# Editing a minibinder against a YdhG-like domain

A tryptophan, with its broad indole ring, sits in a loop at one side of the binding site on this YdhG-like domain-containing protein. A 66-residue helical minibinder lies against it and across neighbouring strands and loops. Every structure and binding effect described here is computed, not measured.

Target: MKNYAAKTIDEYIAHASKGAQPKLKELRKLIQLTIPEAEESIKWGIPFYMYHGMLGGFSVFKSHISFGLGGPRLSAKLRADLLKKGYETGAKIIQIKFNQKIPTAVIKGILKNQARINKAQKGINK

Starting binder: SKEENRRVLALSDEAFDLMDEIEAKTGNADPYYEEFIRILEEGGYDDMAEFIRQLREEVERLRRAA

Computed backbone of the complex, before any changes:
């Protein structure tokens, strides 16, 4: 696996499987459009986003991608709602299969809420 | 498998808590987060369980050293 050695998100995506690449590009674009001022980087070997602190990141696995939260855990209600729609979750992880739609409204809401929290706390995370 | 993935995800909740404590006490949990991600990519339940055991030991060590 060469993804942990990637220096840029372009390189990270290019080394992912062909089946994963479209979904990774779609998720990257969603994040960039949602928080245009966010800084992209590689942290812990994965694409990661900063905006007055940690927003979140994403990673690719054998059969899915994961969106990782930069702040509070997913609520029990949101996890139940996601499960009903076919998304497996951990406390700070949403798994998205390569042939599954990105849960766009949920991810946009998470990103916007985290950006608001980060700005209110100014200079706490960097 | 789907069942194994759910078990690994459930364990990941505890891993986050332990790594957060290591970060709070040392200022550097990066190696643990890197390993965590590697296990999610390549490992299964047993690998995650062993990782959590190691995290618990490290947190215990840090608590005693404080």
């Amino acid at each position: 696996m060469k993804n942990y050695a990637a220096k840029t998100i372009d390189e990270y995506i290019a080394h992912a499987s062909k089946g994963a690449q479209p979904k990774l590009k779609e998720l990257r674009k969603l994040i960039q459009l949602t928080i245009p001022e966010a800084e992209e980087s590689i942290k812990w070997g994965i694409p990661f986003y900063m905006y007055h602190g940690m927003l979140g990141g994403f990673s690719v696995f054998k059969s899915h991608i994961s969106f990782g939260l930069g702040g509070p855990r997913l609520s029990a209600k949101l996890r139940a709602d996601l499960l009903k729609k076919g998304y497996e979750t951990g406390a700070k992880i949403i798994q998205i299969k390569f042939n599954q739609k990105i849960p766009t409204a949920v991810i946009k809401g998470i990103l916007k809420n985290q950006a608001r929290i980060n700005k209110a706390q100014k200079g706490i995370n960097k | 498998s789907k069942e194994e993935n759910r078990r690994v995800l459930a364990l990941s909740d505890e891993a986050f808590d332990l790594m957060d404590e290591i970060e709070a006490k040392t200022g550097n949990a990066d190696p643990y987060y890197e390993e965590f991600i590697r296990i999610l990519e390549e490992g299964g339940y047993d690998d995650m369980a062993e990782f959590i055991r190691q995290l618990r030991e490290e947190v215990e060590r840090l608590r005693r050293a404080a």

Each mutant is made from the running best and compared with it. Edits always refer to the binder.

## Helix 2 and the target's Trp44 and Phe61

E34R replaces a glutamate that lies against target Trp44. Predicted affinity is essentially unchanged, and the starting design stays. Arginine meets the same ring, suggesting that this contact cares little about charge.

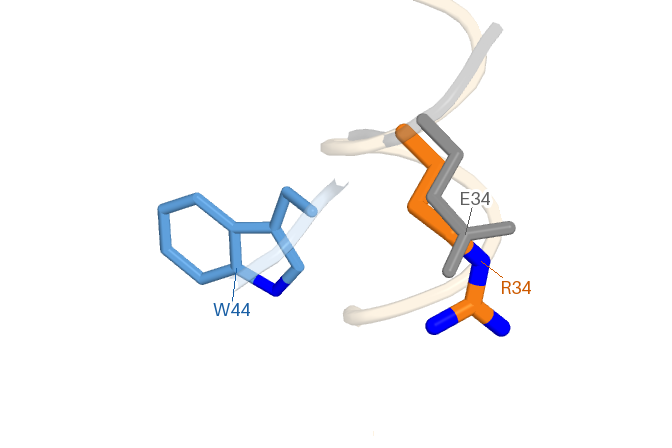
E34R beside target Trp44, with the old side chain gray, the new one orange and target residues blue. The close-ups each come from a single predicted structure, whose polar contacts are dashed; the discussion ignores those that don't recur across predictions.

E41K reverses the charge of a residue resting on target Phe61. Predicted affinity rises, making this the running best. Lysine keeps the ring contact and adds a hydrogen bond to the backbone of target Val60, plausibly because its amine can donate to a carbonyl where a carboxylate cannot.

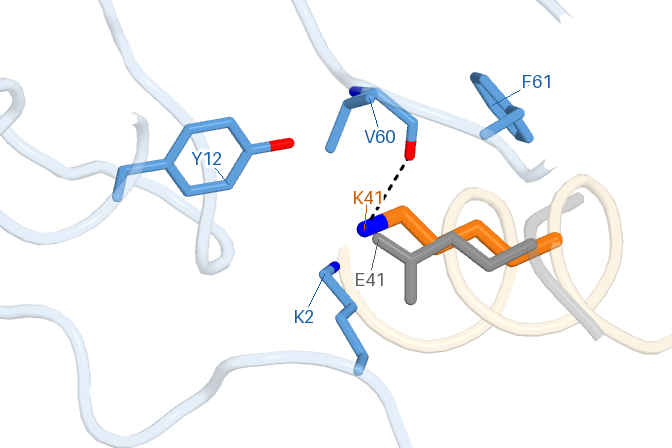
E41K with target Lys2, Tyr12, Val60 and Phe61.

## Contacts along both helices

In D13A/F36I/E42N, the main contacts at stake are those of Asp13: a salt bridge to target Arg79 and backbone hydrogen bonds involving target Arg73 and Ala91. Phe36 and Glu42 only graze the target. The predicted loss is large, and no reliable binding pose emerges. Removing the carboxylate is a likely cause, though the edits cannot be separated.

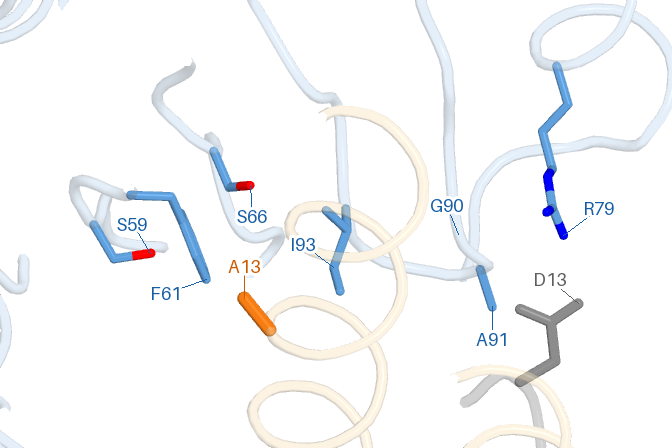
D13A, overlaid on the earlier pose, with nearby target residues including Arg79, Gly90 and Ala91.

L9F/Y33F/I37R alters Leu9, which nestles against target residues 88–90, Ile93 and Gln95, along with Tyr33 on target Trp44 and Ile37 on target Trp44 and Ile46. The mutant is predicted to bind far worse, and its placement is uncertain. A rigid ring may crowd the leucine's niche, and arginine may suit the nonpolar patch poorly.

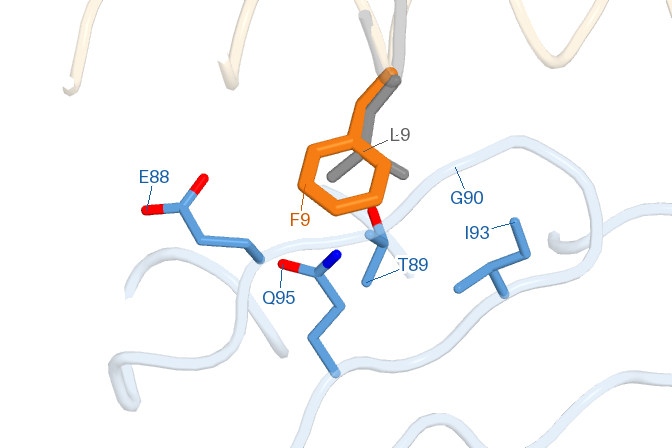
L9F, overlaid on the earlier pose, with target Glu88, Thr89, Gly90, Ile93 and Gln95.

N5M/Y33H changes Asn5, hydrogen-bonded to target Gln95, and the tyrosine on target Trp44. Predicted affinity falls sharply, again without a trustworthy pose. Methionine lacks the amide and histidine offers a smaller, more polar ring; either could be responsible.

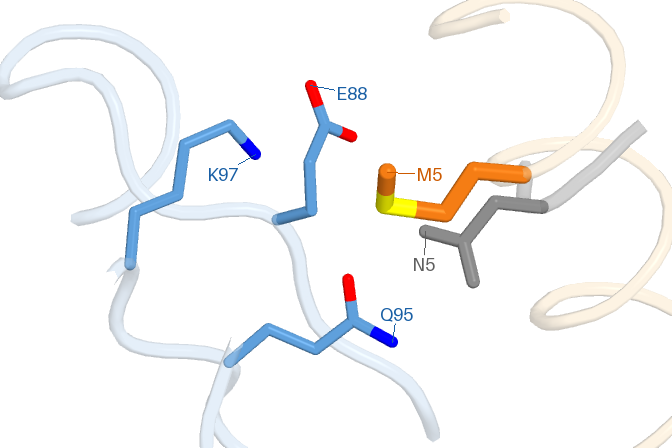
N5M with target Glu88, Gln95 and Lys97.

## Helix 1 near the target's Glu88 and Gln95

K2L replaces a lysine with no lasting target contact. Predicted binding holds level, and the edit is not kept. Leucine reaches target Glu88, but a nonpolar contact with a charged residue apparently adds little.

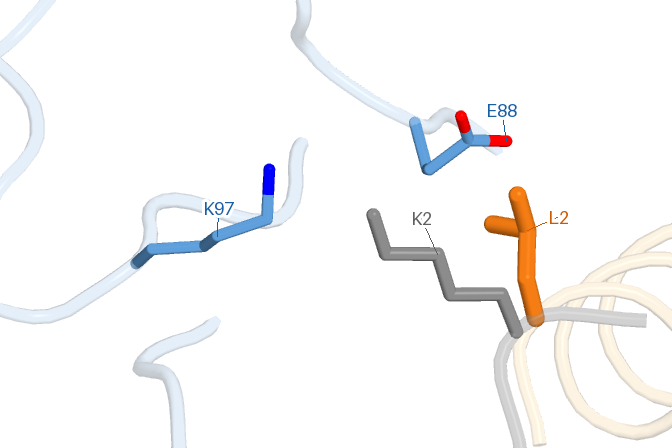
K2L with target Glu88 and Lys97.

N5Y/R38A changes the partner of target Gln95 and an arginine that makes no regular contact. The pair is predicted to destabilize the complex severely. Tyr5 lies against target His64 instead, the binder shifts, and Asp13 loses its backbone hydrogen bond with target Arg73. The bulky ring may not fit where the small amide did.

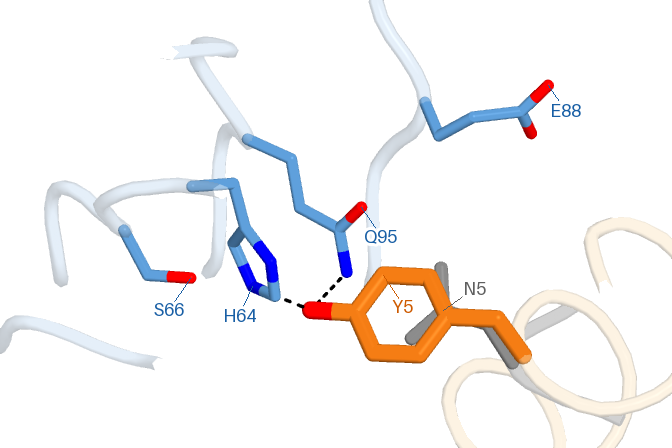
N5Y with target His64, Ser66, Glu88 and Gln95.

## Helix 2 and the polar contacts around it

K41T shortens the lysine that reaches target Val60 and Phe61. This mutant is predicted to bind more weakly. Threonine only brushes them, so length probably matters here.

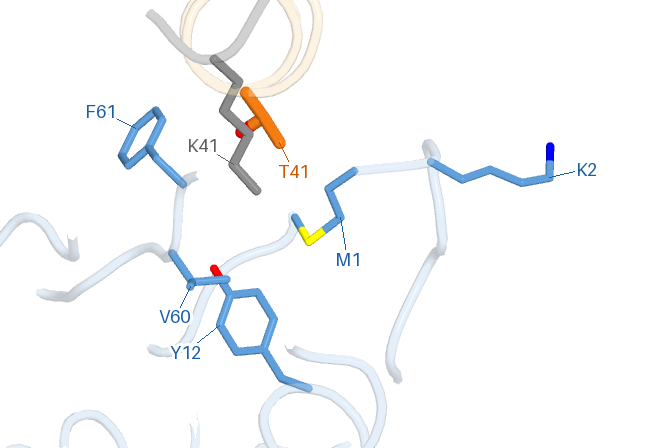
K41T with nearby target residues including Tyr12, Val60 and Phe61.

D13S/D30N/Y33W changes Asp13, the partner of target Arg79, and two neighbours of target Trp44: Tyr33 and Asp30. The latter hydrogen-bonds to the tryptophan and now also pairs with target Lys43. A large predicted loss follows, with no dependable pose. Neutralizing both aspartates forfeits their salt bridges, though the larger ring at 33 could also interfere.

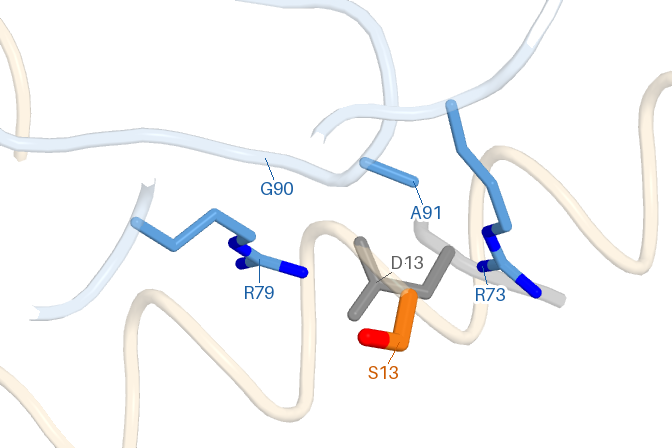
D13S, overlaid on the earlier pose, with target Arg73, Arg79, Gly90 and Ala91.

E34D/E42P edits one glutamate on target Trp44 and another just touching target Lys2. Predicted affinity falls. Asp34 still meets the ring and Pro42 contacts target His64, while binder Leu40 moves from target Phe61 to Ile93. Proline, lacking a backbone NH, may distort helix 2.

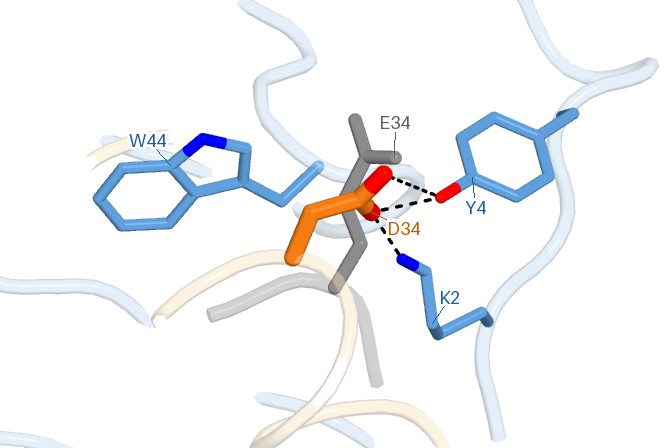
E34D with target Lys2, Tyr4 and Trp44.

## The target's Lys92 and the edges of the interface

S12A/D20E changes a serine grazing target Ile93 and an aspartate salt-bridged to target Lys92. The mutant is predicted to bind better and becomes the running best. Glu20 keeps the bridge, while Ala12 makes no steady contact. Binder Phe16 gains target Leu69, and Asp13 settles against target Gly90 but loses its hydrogen bond with target Arg73. Both new residues favor helices, which may help seat helix 1.

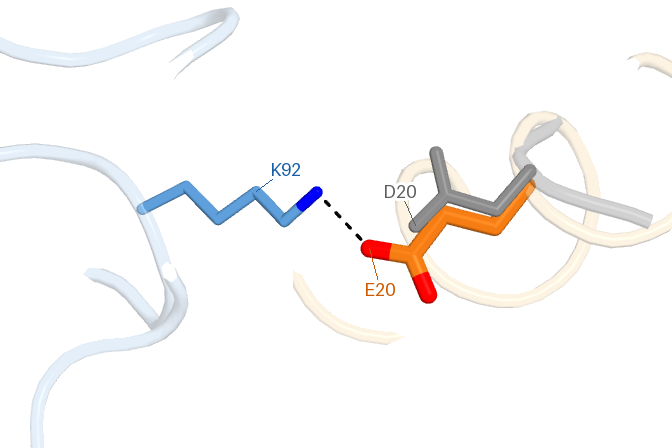
D20E with target Lys92.

E23Q/A29E alters two residues that normally stay clear of the target. Predicted affinity drops steeply. Glu29 skims target Lys43 and Trp44, the pose moves, and binder Phe16 and Asp30 lose their packing on target Leu69 and Trp44, respectively. A larger, charged neighbour may unsettle Asp30.

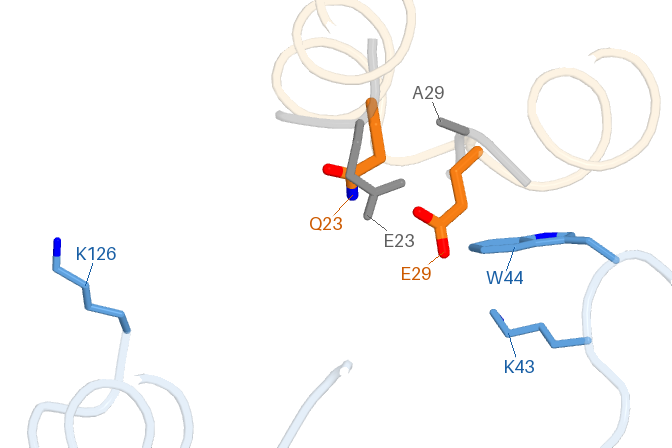
E23Q/A29E with target Lys43, Trp44 and Lys126.

I39V/Y45E/I52V changes one residue in helix 2 and two in helix 3, none in steady contact with the target. The result is a predicted gain, and all three edits are carried forward. The replacements make no steady contact either, so interface contacts do not explain it.

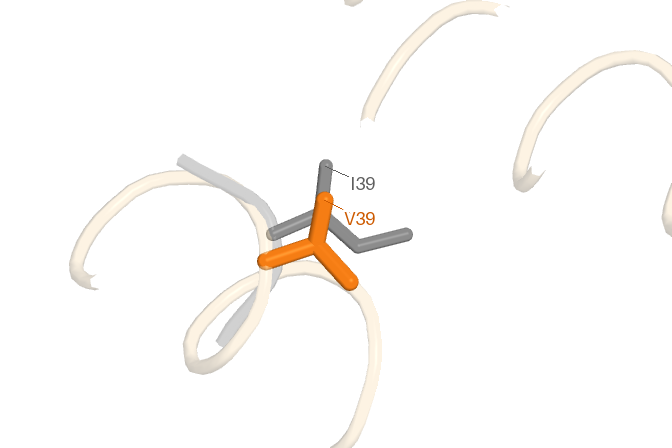
I39V, with no target residue close enough to be drawn.

## From the target's Lys92 across to Trp44

E20I/F36L/K41M replaces the partner of target Lys92, a phenylalanine grazing target Leu69, and Lys41, which by now only rests on target Phe61. The mutant is predicted to bind worse. Met41 keeps that contact, but the salt bridge goes and both Leu36 and binder Phe16 are out of touch with target Leu69. Looser nonpolar packing may contribute.

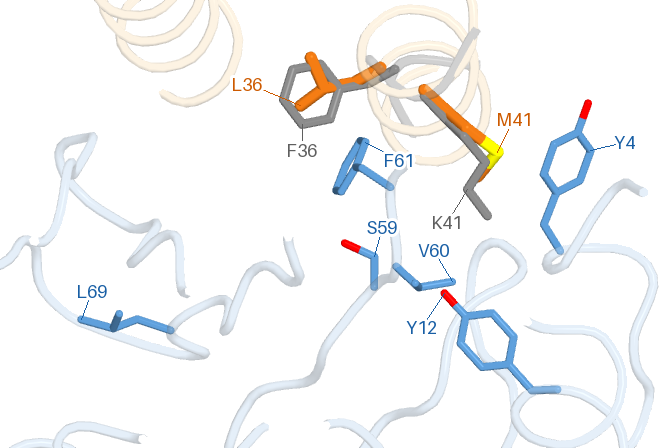
K41M and F36L with nearby target residues including Val60, Phe61 and Leu69.

K2E/E34R/E42D edits a lysine brushing target Glu88, the glutamate on target Trp44, and another now away from the target. Predicted affinity hardly moves, and the running best stands. Arg34 again lies on the ring, and Glu2 brings like charge near target Glu88 at no evident net cost.

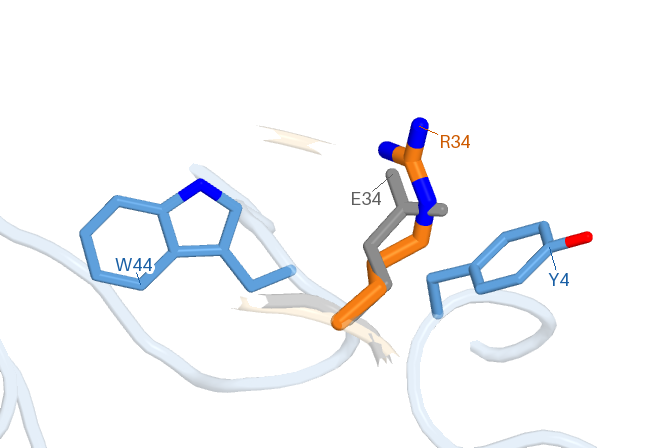
E34R with target Tyr4 and Trp44.

E20Q/E34V/E42R replaces the same two helix 2 glutamates and the one paired with target Lys92. There is no appreciable predicted change, so the edits are dropped. Val34 still contacts target Trp44, while Gln20 gives up the salt bridge, which therefore seems dispensable.

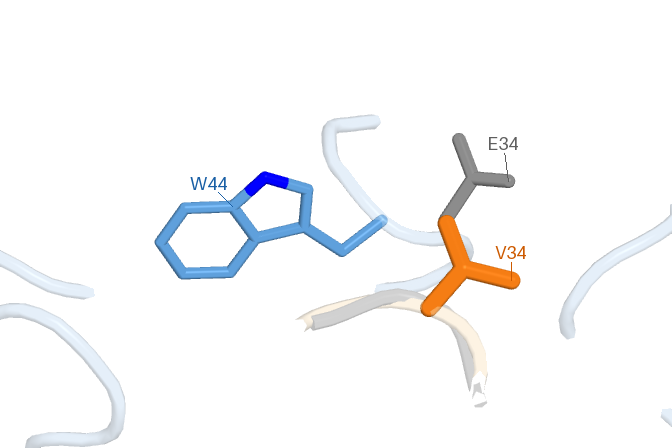
E34V with target Trp44.

D17N/D30V/E42A removes three acids: Asp17, paired with target Arg73; Asp30, holding target Lys43 and Trp44; and the noncontacting Glu42. The mutant is predicted to bind much more weakly. Asn17 hydrogen-bonds to target Arg73, which binder Glu20 now bridges, but Val30 scarcely reaches the tryptophan. The uncompensated loss at 30 is the likeliest explanation.

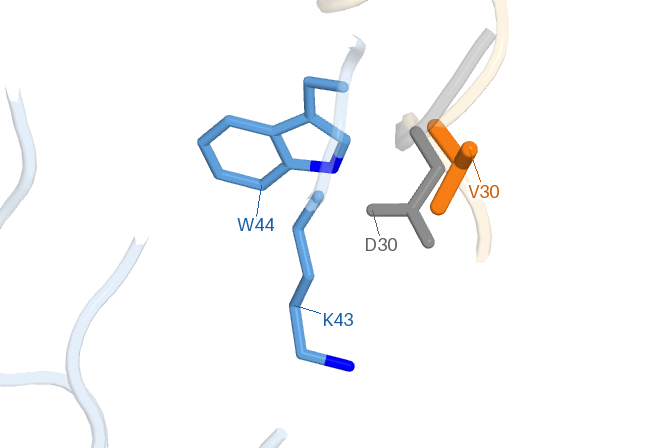
D30V with target Lys43 and Trp44.

N5R/D30E/I37A changes Asn5 on target Gln95, Asp30 on target Lys43 and Trp44, and Ile37 on target Trp44 and Ile46. It is predicted to destabilize the complex greatly. Glu30 preserves the aspartate's contacts, but Arg5 loses the hydrogen bond, Ala37 falls short of target Ile46, and binder Phe16 leaves target Leu69. This points toward positions 5 and 37 without isolating either.

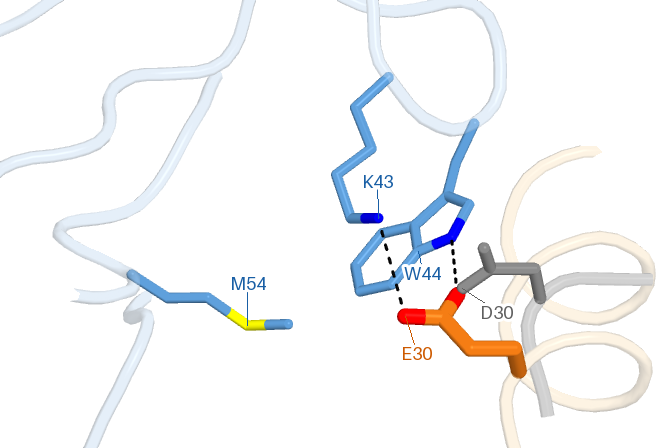
D30E with target Lys43, Trp44 and Met54.

## The whole interface

The best design carries S12A/D20E/I39V/E41K/Y45E/I52V. It is predicted to bind far better than the start, with a confidently modelled interface.

Final binder: SKEENRRVLALADEAFDLMEEIEAKTGNADPYYEEFIRVLKEGGEDDMAEFVRQLREEVERLRRAA

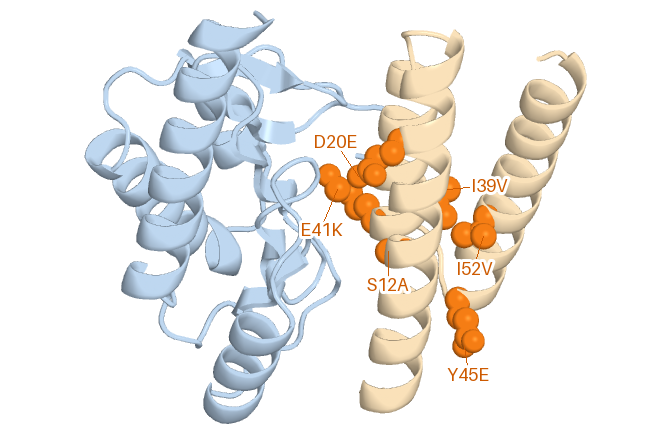
The final complex, with the target pale blue, the binder pale orange and side chains that differ from the start as orange spheres.

On helix 1, the predictions favor a small amide at 5 for target Gln95, leucine at 9 and phenylalanine at 16 around target Ile93, and acids at 13 and 17 for the target's Ala91 backbone and Arg73. On helix 2, they favor an acid at 30 for target Lys43 and Trp44, with Tyr33 and Ile37 covering the tryptophan. Leu40 and a long side chain at 41, lysine being the best tried, meet target Phe61. Only the preference at 41 is isolated by single edits; the others rest on modelled contacts and combined edits.

Positions 2 and 34 appear tolerant, and the salt bridge at 20 seems optional. The predictions argue against bulk at 5, 9 or 29, neutralizing 13 or 30, shrinking or charging 37, shortening 41, and proline in helix 2.